# Nanobody design against a Rhodanobacteraceae PAAR protein

Target: MTGRLIVVGDLHSHGGTMEHGCAHARIDGLAIVRLGDEAACPQHGKTRVATASSGIRYHGAVAACDGDELECGAVLMARQHRVTRI

Starting nanobody: QVQLVESGGGLVQAGGSLRLSCAVSGRTSDIAYLGWFRQAPGKEREFVAGIPTENDRTYVADSAKGRFTISRDNAKNSVYLQMDSLKPEDTALYYCAALEVSYSSYTPRVSSYKYWGQGTQVTVSS

Predicted starting complex, target first:
Amino acid sequence: MTGRLIVVGDLHSHGGTMEHGCAHARIDGLAIVRLGDEAACPQHGKTRVATASSGIRYHGAVAACDGDELECGAVLMARQHRVTRI
Amino acid sequence: QVQLVESGGGLVQAGGSLRLSCAVSGRTSDIAYLGWFRQAPGKEREFVAGIPTENDRTYVADSAKGRFTISRDNAKNSVYLQMDSLKPEDTALYYCAALEVSYSSYTPRVSSYKYWGQGTQVTVSS
Repeated sequence: MTGRLIVVGDLHSHGGTMEHGCAHARIDGLAIVRLGDEAACPQHGKTRVATASSGIRYHGAVAACDGDELECGAVLMARQHRVTRI
Repeated sequence: QVQLVESGGGLVQAGGSLRLSCAVSGRTSDIAYLGWFRQAPGKEREFVAGIPTENDRTYVADSAKGRFTISRDNAKNSVYLQMDSLKPEDTALYYCAALEVSYSSYTPRVSSYKYWGQGTQVTVSS
């Protein structure tokens, strides 16, 4: 199983997106989301990345993958299939 | 650009059921998630349930877990909220809303629930 990394703009299952990530580590210009990065949840308000399963560190924190969770229980979902760059 | 129209609200006795519908039209290519929110008089709007456009990983808020189910019918461009075991506390104006997310540069736009329906009233009598 290969986990896809989470970037700023990716959706979480509670209906919000990841809004904060590592300024110095990017995929396609989008900051990589790591353990402890903030998100907003429509139900739970301010929350943070609680698990990060990639095994890869960027500036001291492990990057989150599809299937990792926020503190409020939301599941992170990678959406790198957007094709608006044609 | 995106239009959302709710229907299915009404008056029902406690313990009863209702199904709300949200018809979605317009340009939906940047819509990532469709949600139901509700607002009772004098209270802040709260999230109820949601469904991503790309999968069936639905979510129902704790206050409605086990009682409400959200679903989607892509052929009808509609999202449904099935509400069972209704309680007087569920009385509210229910809104369908769409979360827009787009990627256009190195800095993504802040996502938001940009599109909202007019709301449909649900009243649960004791």

The target is a zinc-binding Pro-Ala-Ala-Arg (PAAR) domain protein involved in type VI secretion. The site centres on its stretch from G9 to T17. Nanobody Y33 in CDR1 lies against target L11, S13 and G15. CDR2 reaches target H14, Q43, M77 and R79, while CDR3 covers target G9, D10, G15 to T17, G29 and L30.

All structures and outcomes here come from computation, and none has been checked by experiment. Numbering is sequential along each chain, with no antibody scheme applied. Mutations are always in the nanobody, and each mutant is made from and compared with the working design, the best so far.

## The central strands and CDR3

Y33R/Y59L is a much poorer predicted binder than the starting design. Y33 had packed on the central stretch and hydrogen-bonded to the backbone of target S13, while Y59 met target H14 and Q43. The mutant has no reliable pose, perhaps because a flexible cation and a shorter aliphatic chain cannot replace two broad rings.

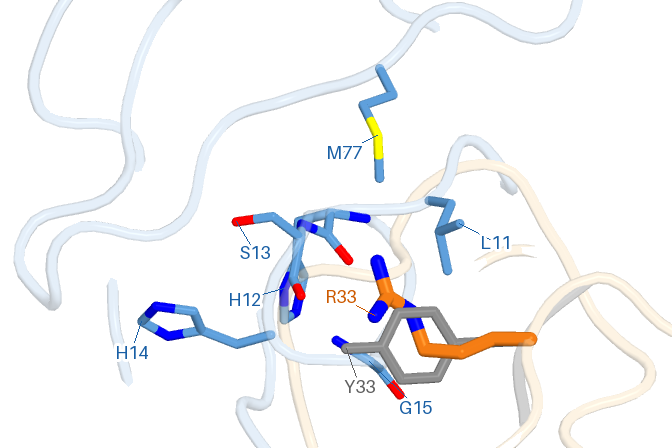
Y33R near target L11, S13 and G15, laid onto the earlier pose, with the old side chain gray, the new one orange and target residues blue. Only one of the repeated predictions is pictured each time, with dashes for its possible hydrogen bonds; the discussion ignores those that don't recur across predictions.

L99N/S111L also gives a far poorer predicted binder. Leucine 99 had rested on target G16, and serine 111 had hydrogen-bonded to target T17. The mutations make a nonpolar contact polar and remove a hydroxyl, and either could explain why no dependable pose emerges.

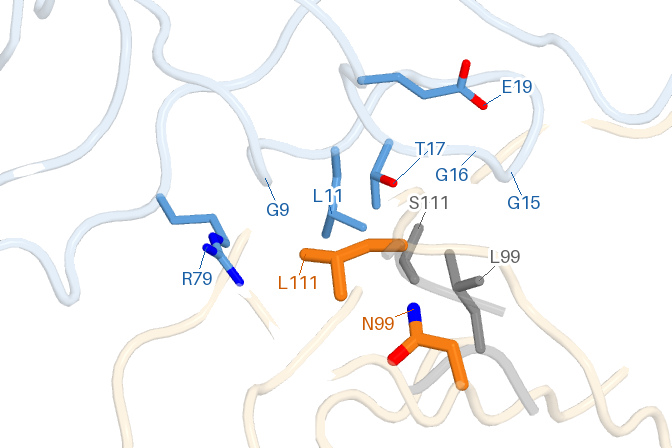
L99N and S111L with target G15, G16 and T17.

R109S/Y113K is a better predicted binder and becomes the working design. R109 had no stable contact, and S109 only grazes target L30. K113 gives up the tyrosine's hydrogen bond to the backbone of target G15. These local changes do not explain the gain, but the pose also shifts: nanobody A32 now meets target L11, Y33 reaches target M77 and E46 meets target Q43. Nanobody F47 leaves target P42, and P52 leaves target L11 and M77.

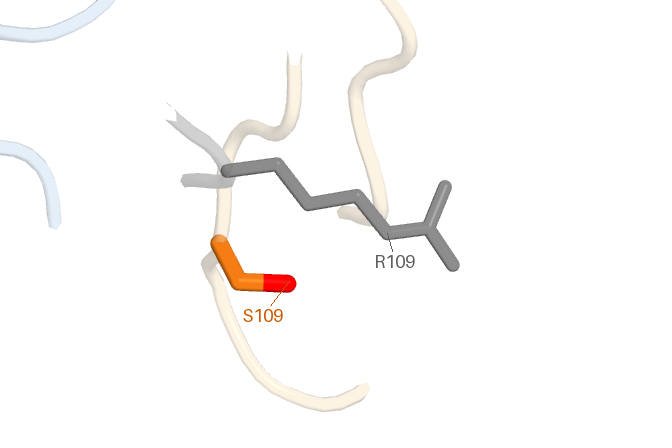
R109S with the old binder laid onto the new pose, where no target residue is near enough to be drawn.

With L99P/S112R, the nanobody is a much poorer predicted binder and cannot be placed with confidence. L99 had covered target G16, and S112 had brushed target T17. Proline may distort the base of CDR3, or arginine may be too bulky beside it.

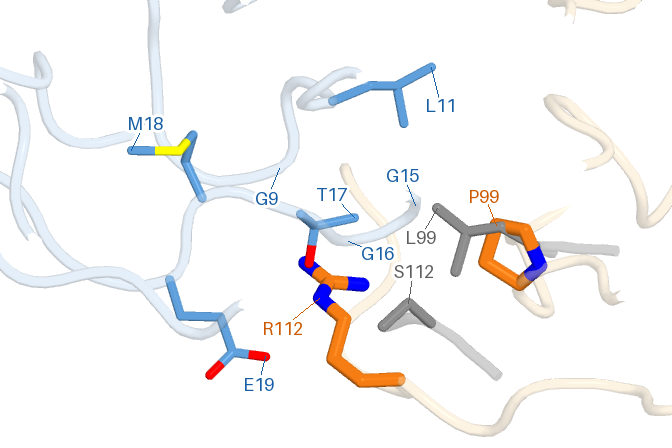
L99P and S112R laid onto the earlier pose, near target G16 and T17.

## CDR1 and CDR2 around target L11 and R79

E54D/R57K keeps both charges yet is a far poorer predicted binder. In the working design, E54 packs on target R79 and Q80 and hydrogen-bonds to the Q80 backbone. D54 trades these contacts for a salt bridge to R79, while K57 retains the arginine's bridge to target D66. Side-chain reach and shape seem to matter here beyond charge pairing.

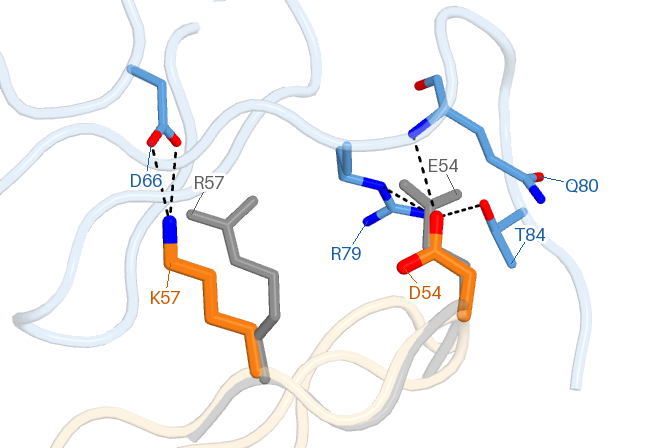
E54D and R57K with target D66, R79 and Q80, the old binder laid onto the new pose.

A32L/R57H is likewise a much poorer predicted binder, with no trustworthy pose. A32 had sat against target L11, where leucine may not fit. Histidine, shorter than arginine and mostly neutral, is also a weak candidate for the salt bridge to target D66.

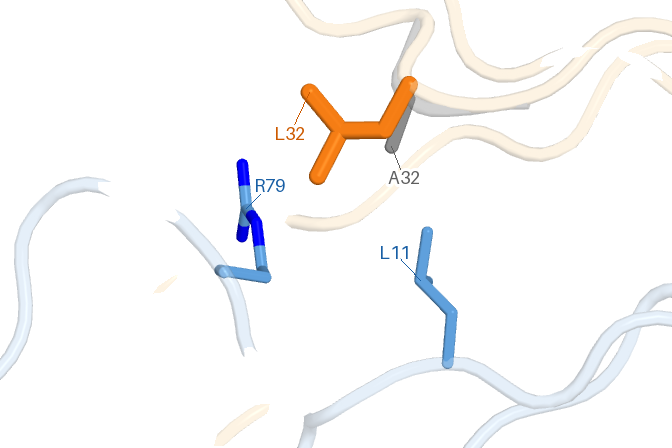
A32L laid onto the earlier pose, beside target L11 and R79.

E54D/L99I yields a poorer predicted binder. D54 bridges to target R79 and hydrogen-bonds to Q80, but lacks the glutamate's packing. I99 loses target G16 and only skims L11, G15 and T17. The pose moves, so that nanobody Y33 exchanges its hold on target S13 for hydrogen bonds to the G9 and L11 backbone, and A32 leaves target L11. The new polar contacts apparently do not repay the lost fit.

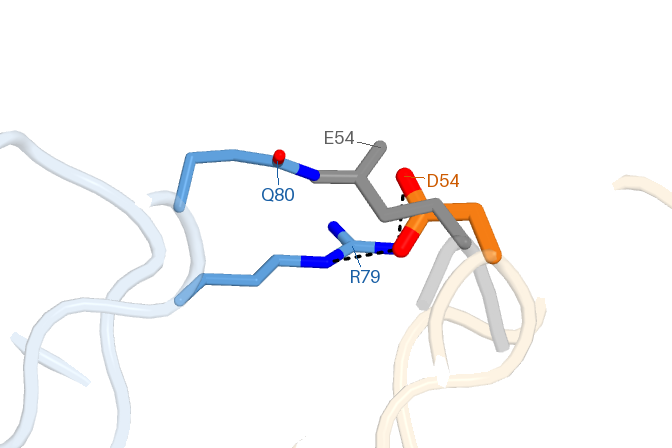
E54D with target R79 and Q80, the old binder laid onto the new pose.

Y33L/E54T makes a far poorer predicted binder whose placement is uncertain. Y33 had spanned target L11, S13, G15 and M77, and E54 had reached target Q80. Both replacements are smaller, so they probably cover less of those surfaces.

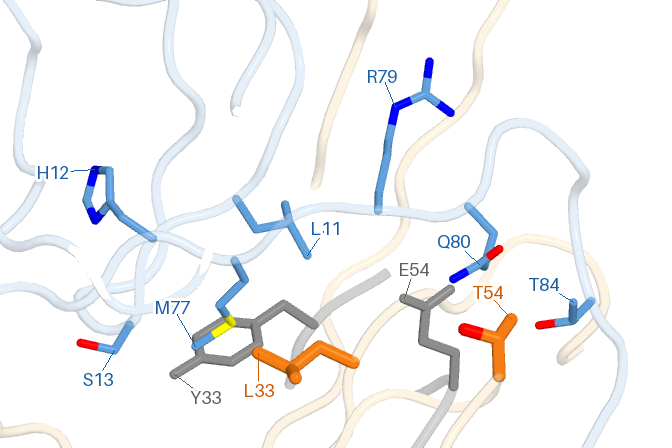
Y33L and E54T with target L11, S13, M77, R79 and Q80.

The A32H/L99M mutant is a much poorer predicted binder too. Without a credible pose, the former contacts with target L11 and G16 cannot be followed. Histidine may crowd L11, and methionine, though nonpolar, lacks leucine's branched shape.

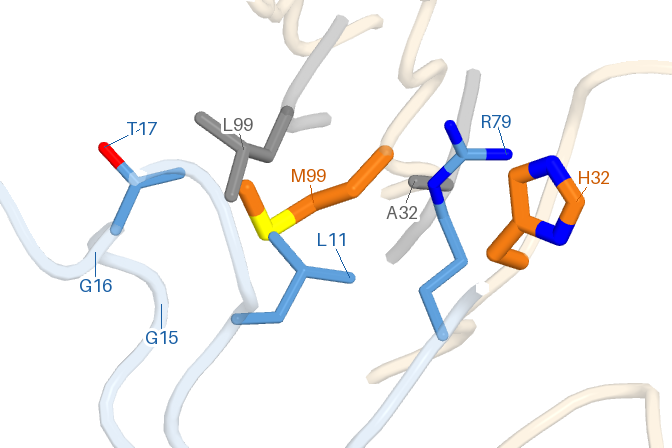
A32H and L99M with target L11, G15, G16 and T17.

Y33H/E54Q is a far poorer predicted binder, again without a settled pose. Histidine offers a smaller, more polar ring to the patch around target L11. Glutamine keeps the length of E54 but drops its negative charge beside target R79. Either change could be responsible.

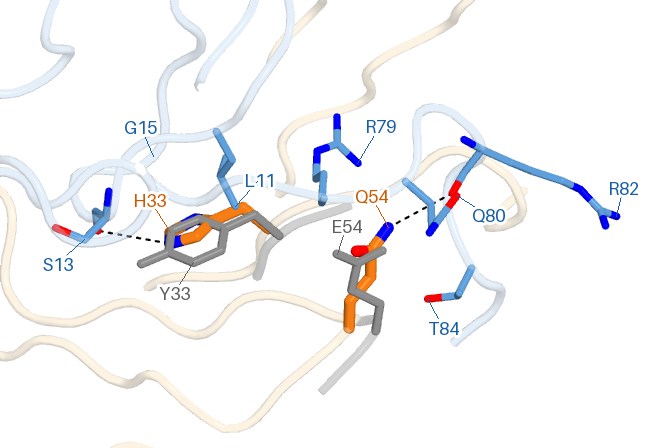
Y33H and E54Q with target L11, S13, G15, R79 and Q80.

Y33W/P108G is a better predicted binder and is carried forward as the working design. W33 keeps target L11 and G15 and adds H14, while giving up M77 and the contacts with S13, including the hydrogen bond. P108 had packed on target G29, whereas G108 sits loosely near V8, R26, G29 and L30. Nanobody P52 and R57 now cover target M77, Y103 packs on target G9, and V110 leaves target L30. A broader ring and a more flexible CDR3 could each help, and their shares cannot be separated.

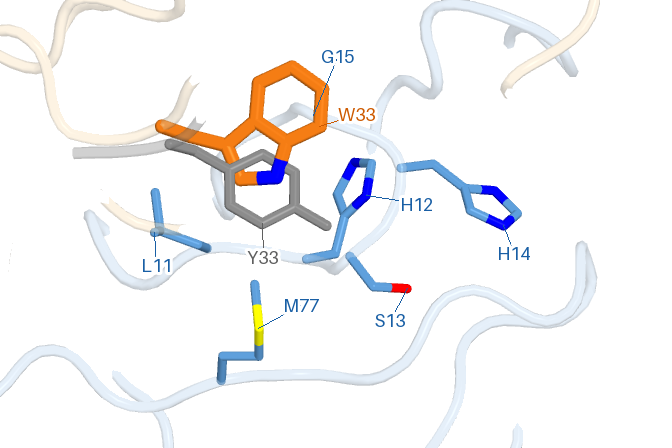
Y33W with target L11, S13, H14, G15 and M77.

## CDR3 beside target G9 and R79

A32I/V101Y is a much poorer predicted binder than this working design. I32 still touches target L11, but Y101 abandons the valine's contact with target T17 for G9 and R79. Nanobody Y103 loses its contacts with those same two residues, which suggests that the new ring displaces it. A hydrogen bond gained between nanobody S112 and target T17 does not appear to compensate.

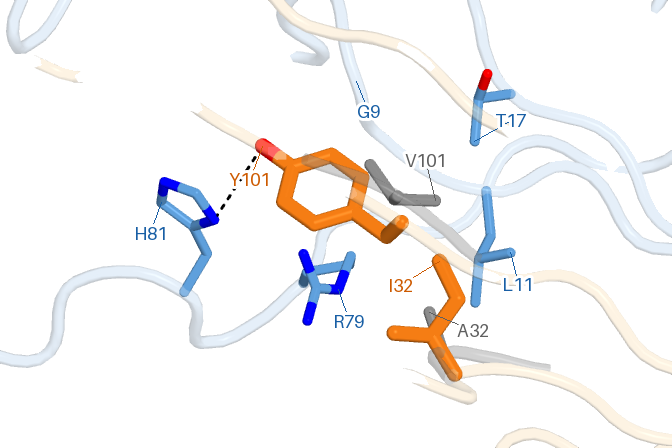
A32I and V101Y with target G9, L11, T17 and R79.

Y103F/S111A produces a poorer predicted binder. F103 still packs on target G9, L30 and R82, and also lies against R79. Gone are the hydrogen bonds to target R79 and the G9 backbone, along with a backbone-to-backbone bond to target R85. S111 had only grazed target E19, and A111 has no lasting contact, so the missing tyrosine hydroxyl is the likelier cause.

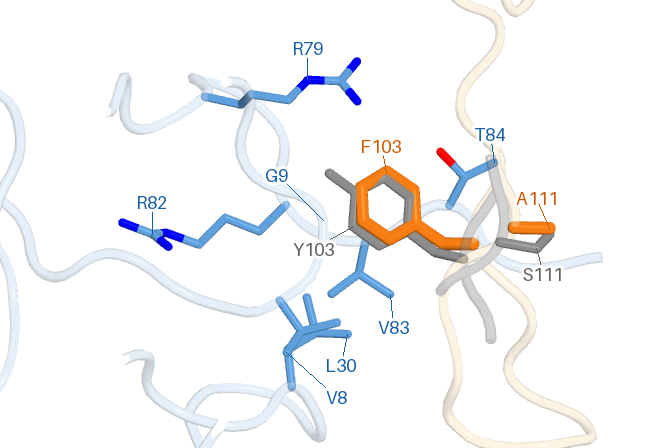
Y103F and S111A with target G9, L30, R79 and R82.

Y59L/Y103F is a far poorer predicted binder, and no firm pose is found. In the working design, Y59 lies across target S13, V75 and M77. Shrinking it while removing the Y103 hydroxyl plausibly loosens two separate anchors at once.

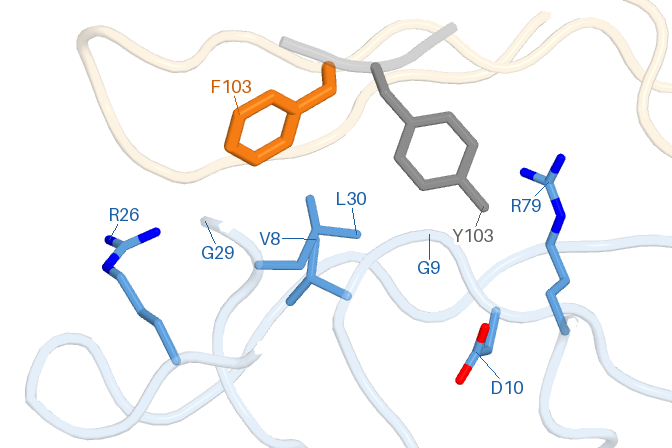
Y103F with target G9, D10, L30 and R79.

## Charged residues at the rim

S29R/S112K turns out a much poorer predicted binder. S29 had no regular contact, while R29 presses against target R85, putting two positive charges together. K112 replaces the serine's hydrogen bond to target E19 with a salt bridge and packs on T17. Nanobody R57 also loses target M77, and K114 loses target P42. Repulsion may contribute, and the added bridge does not rescue the mutant.

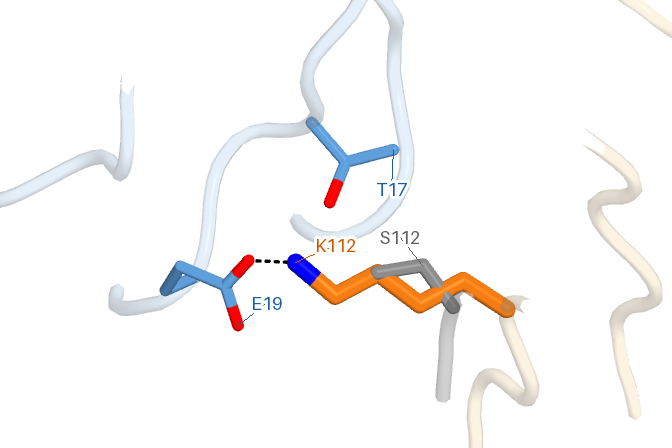
S112K with target T17 and E19.

S29Q/E54Q is also a far poorer predicted binder. Position 29 stays clear of the target with either residue, which points toward position 54. Q54 leaves target R79 and Q80 for H81. Nanobody W33 gains target S13, but the hydrogen bonds from Y103 to target R79 and from S112 to target E19 disappear, as does R57's packing on target M77.

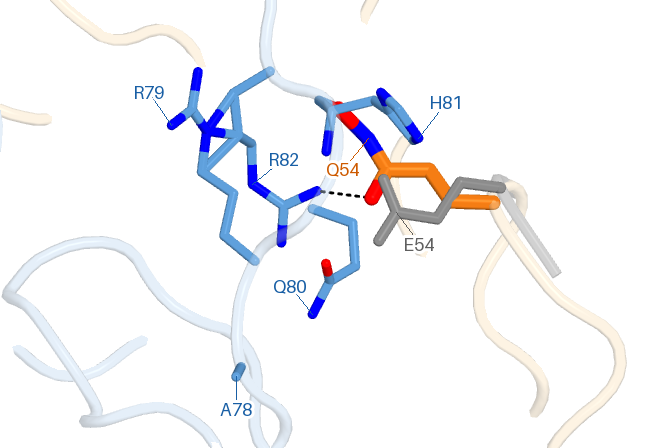
E54Q with target R79, Q80 and H81.

E54D/R57K, now in the background containing W33, is once more a much poorer predicted binder. D54 packs on and bridges to target R79 but loses Q80, and K57 keeps target D66 but loses M77. Nanobody W33 picks up target S13, while the bonds from Y103 to target R79 and from S112 to target E19 break. Two salt bridges seem insufficient when the surrounding fit erodes.

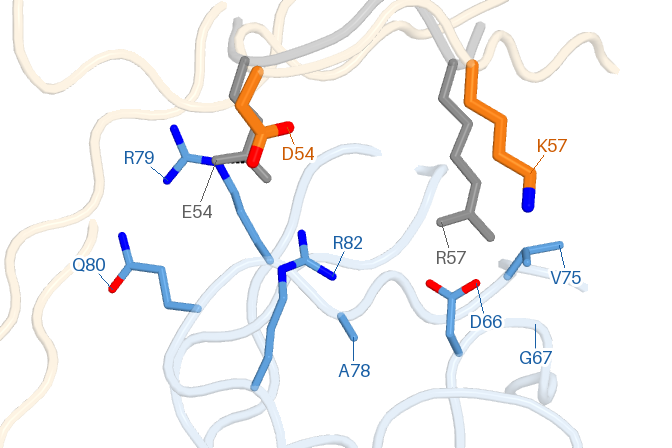
E54D and R57K with target D66, R79 and Q80.

## What the target asks of a binder

The best design is Y33W/P108G/R109S/Y113K, a far better predicted binder than the start, with a confidently modelled interface.

Final nanobody: QVQLVESGGGLVQAGGSLRLSCAVSGRTSDIAWLGWFRQAPGKEREFVAGIPTENDRTYVADSAKGRFTISRDNAKNSVYLQMDSLKPEDTALYYCAALEVSYSSYTGSVSSKKYWGQGTQVTVSS

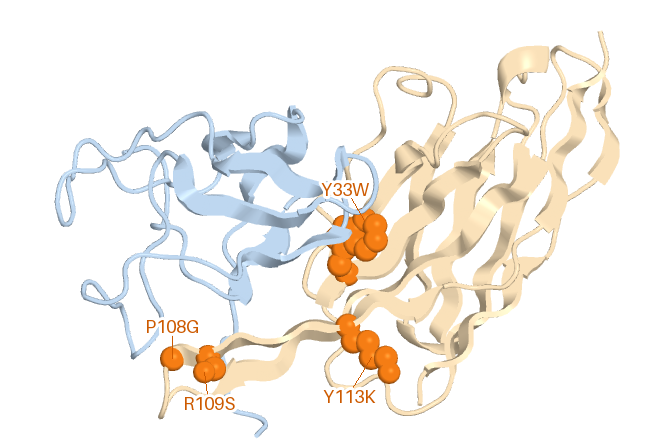
The whole final complex, with the target pale blue, the binder pale orange and side chains that differ from the start as orange spheres.

Every mutant changes two positions, so single-residue preferences are inferences. The predictions favor three aromatic anchors on the nanobody: a large ring at 33 over target L11, H14 and G15, tyrosine at 59 across target S13, V75 and M77, and tyrosine at 103, with its hydroxyl, by target G9 and R79. Around them they favor alanine at 32 against target L11, leucine at 99 on target G16 and T17, and a compact valine at 101.

At the rim, the predictions favor glutamate at 54, long enough to reach the backbone of target Q80, and arginine at 57, which both pairs with target D66 and covers M77. CDR3 positions 108, 109 and 113 accept change, with glycine, serine and lysine in the best design. They disfavor smaller or charged residues at 33, added bulk at 32 or 101, positive charge near target R85, and salt bridges gained at the cost of packing and backbone hydrogen bonds.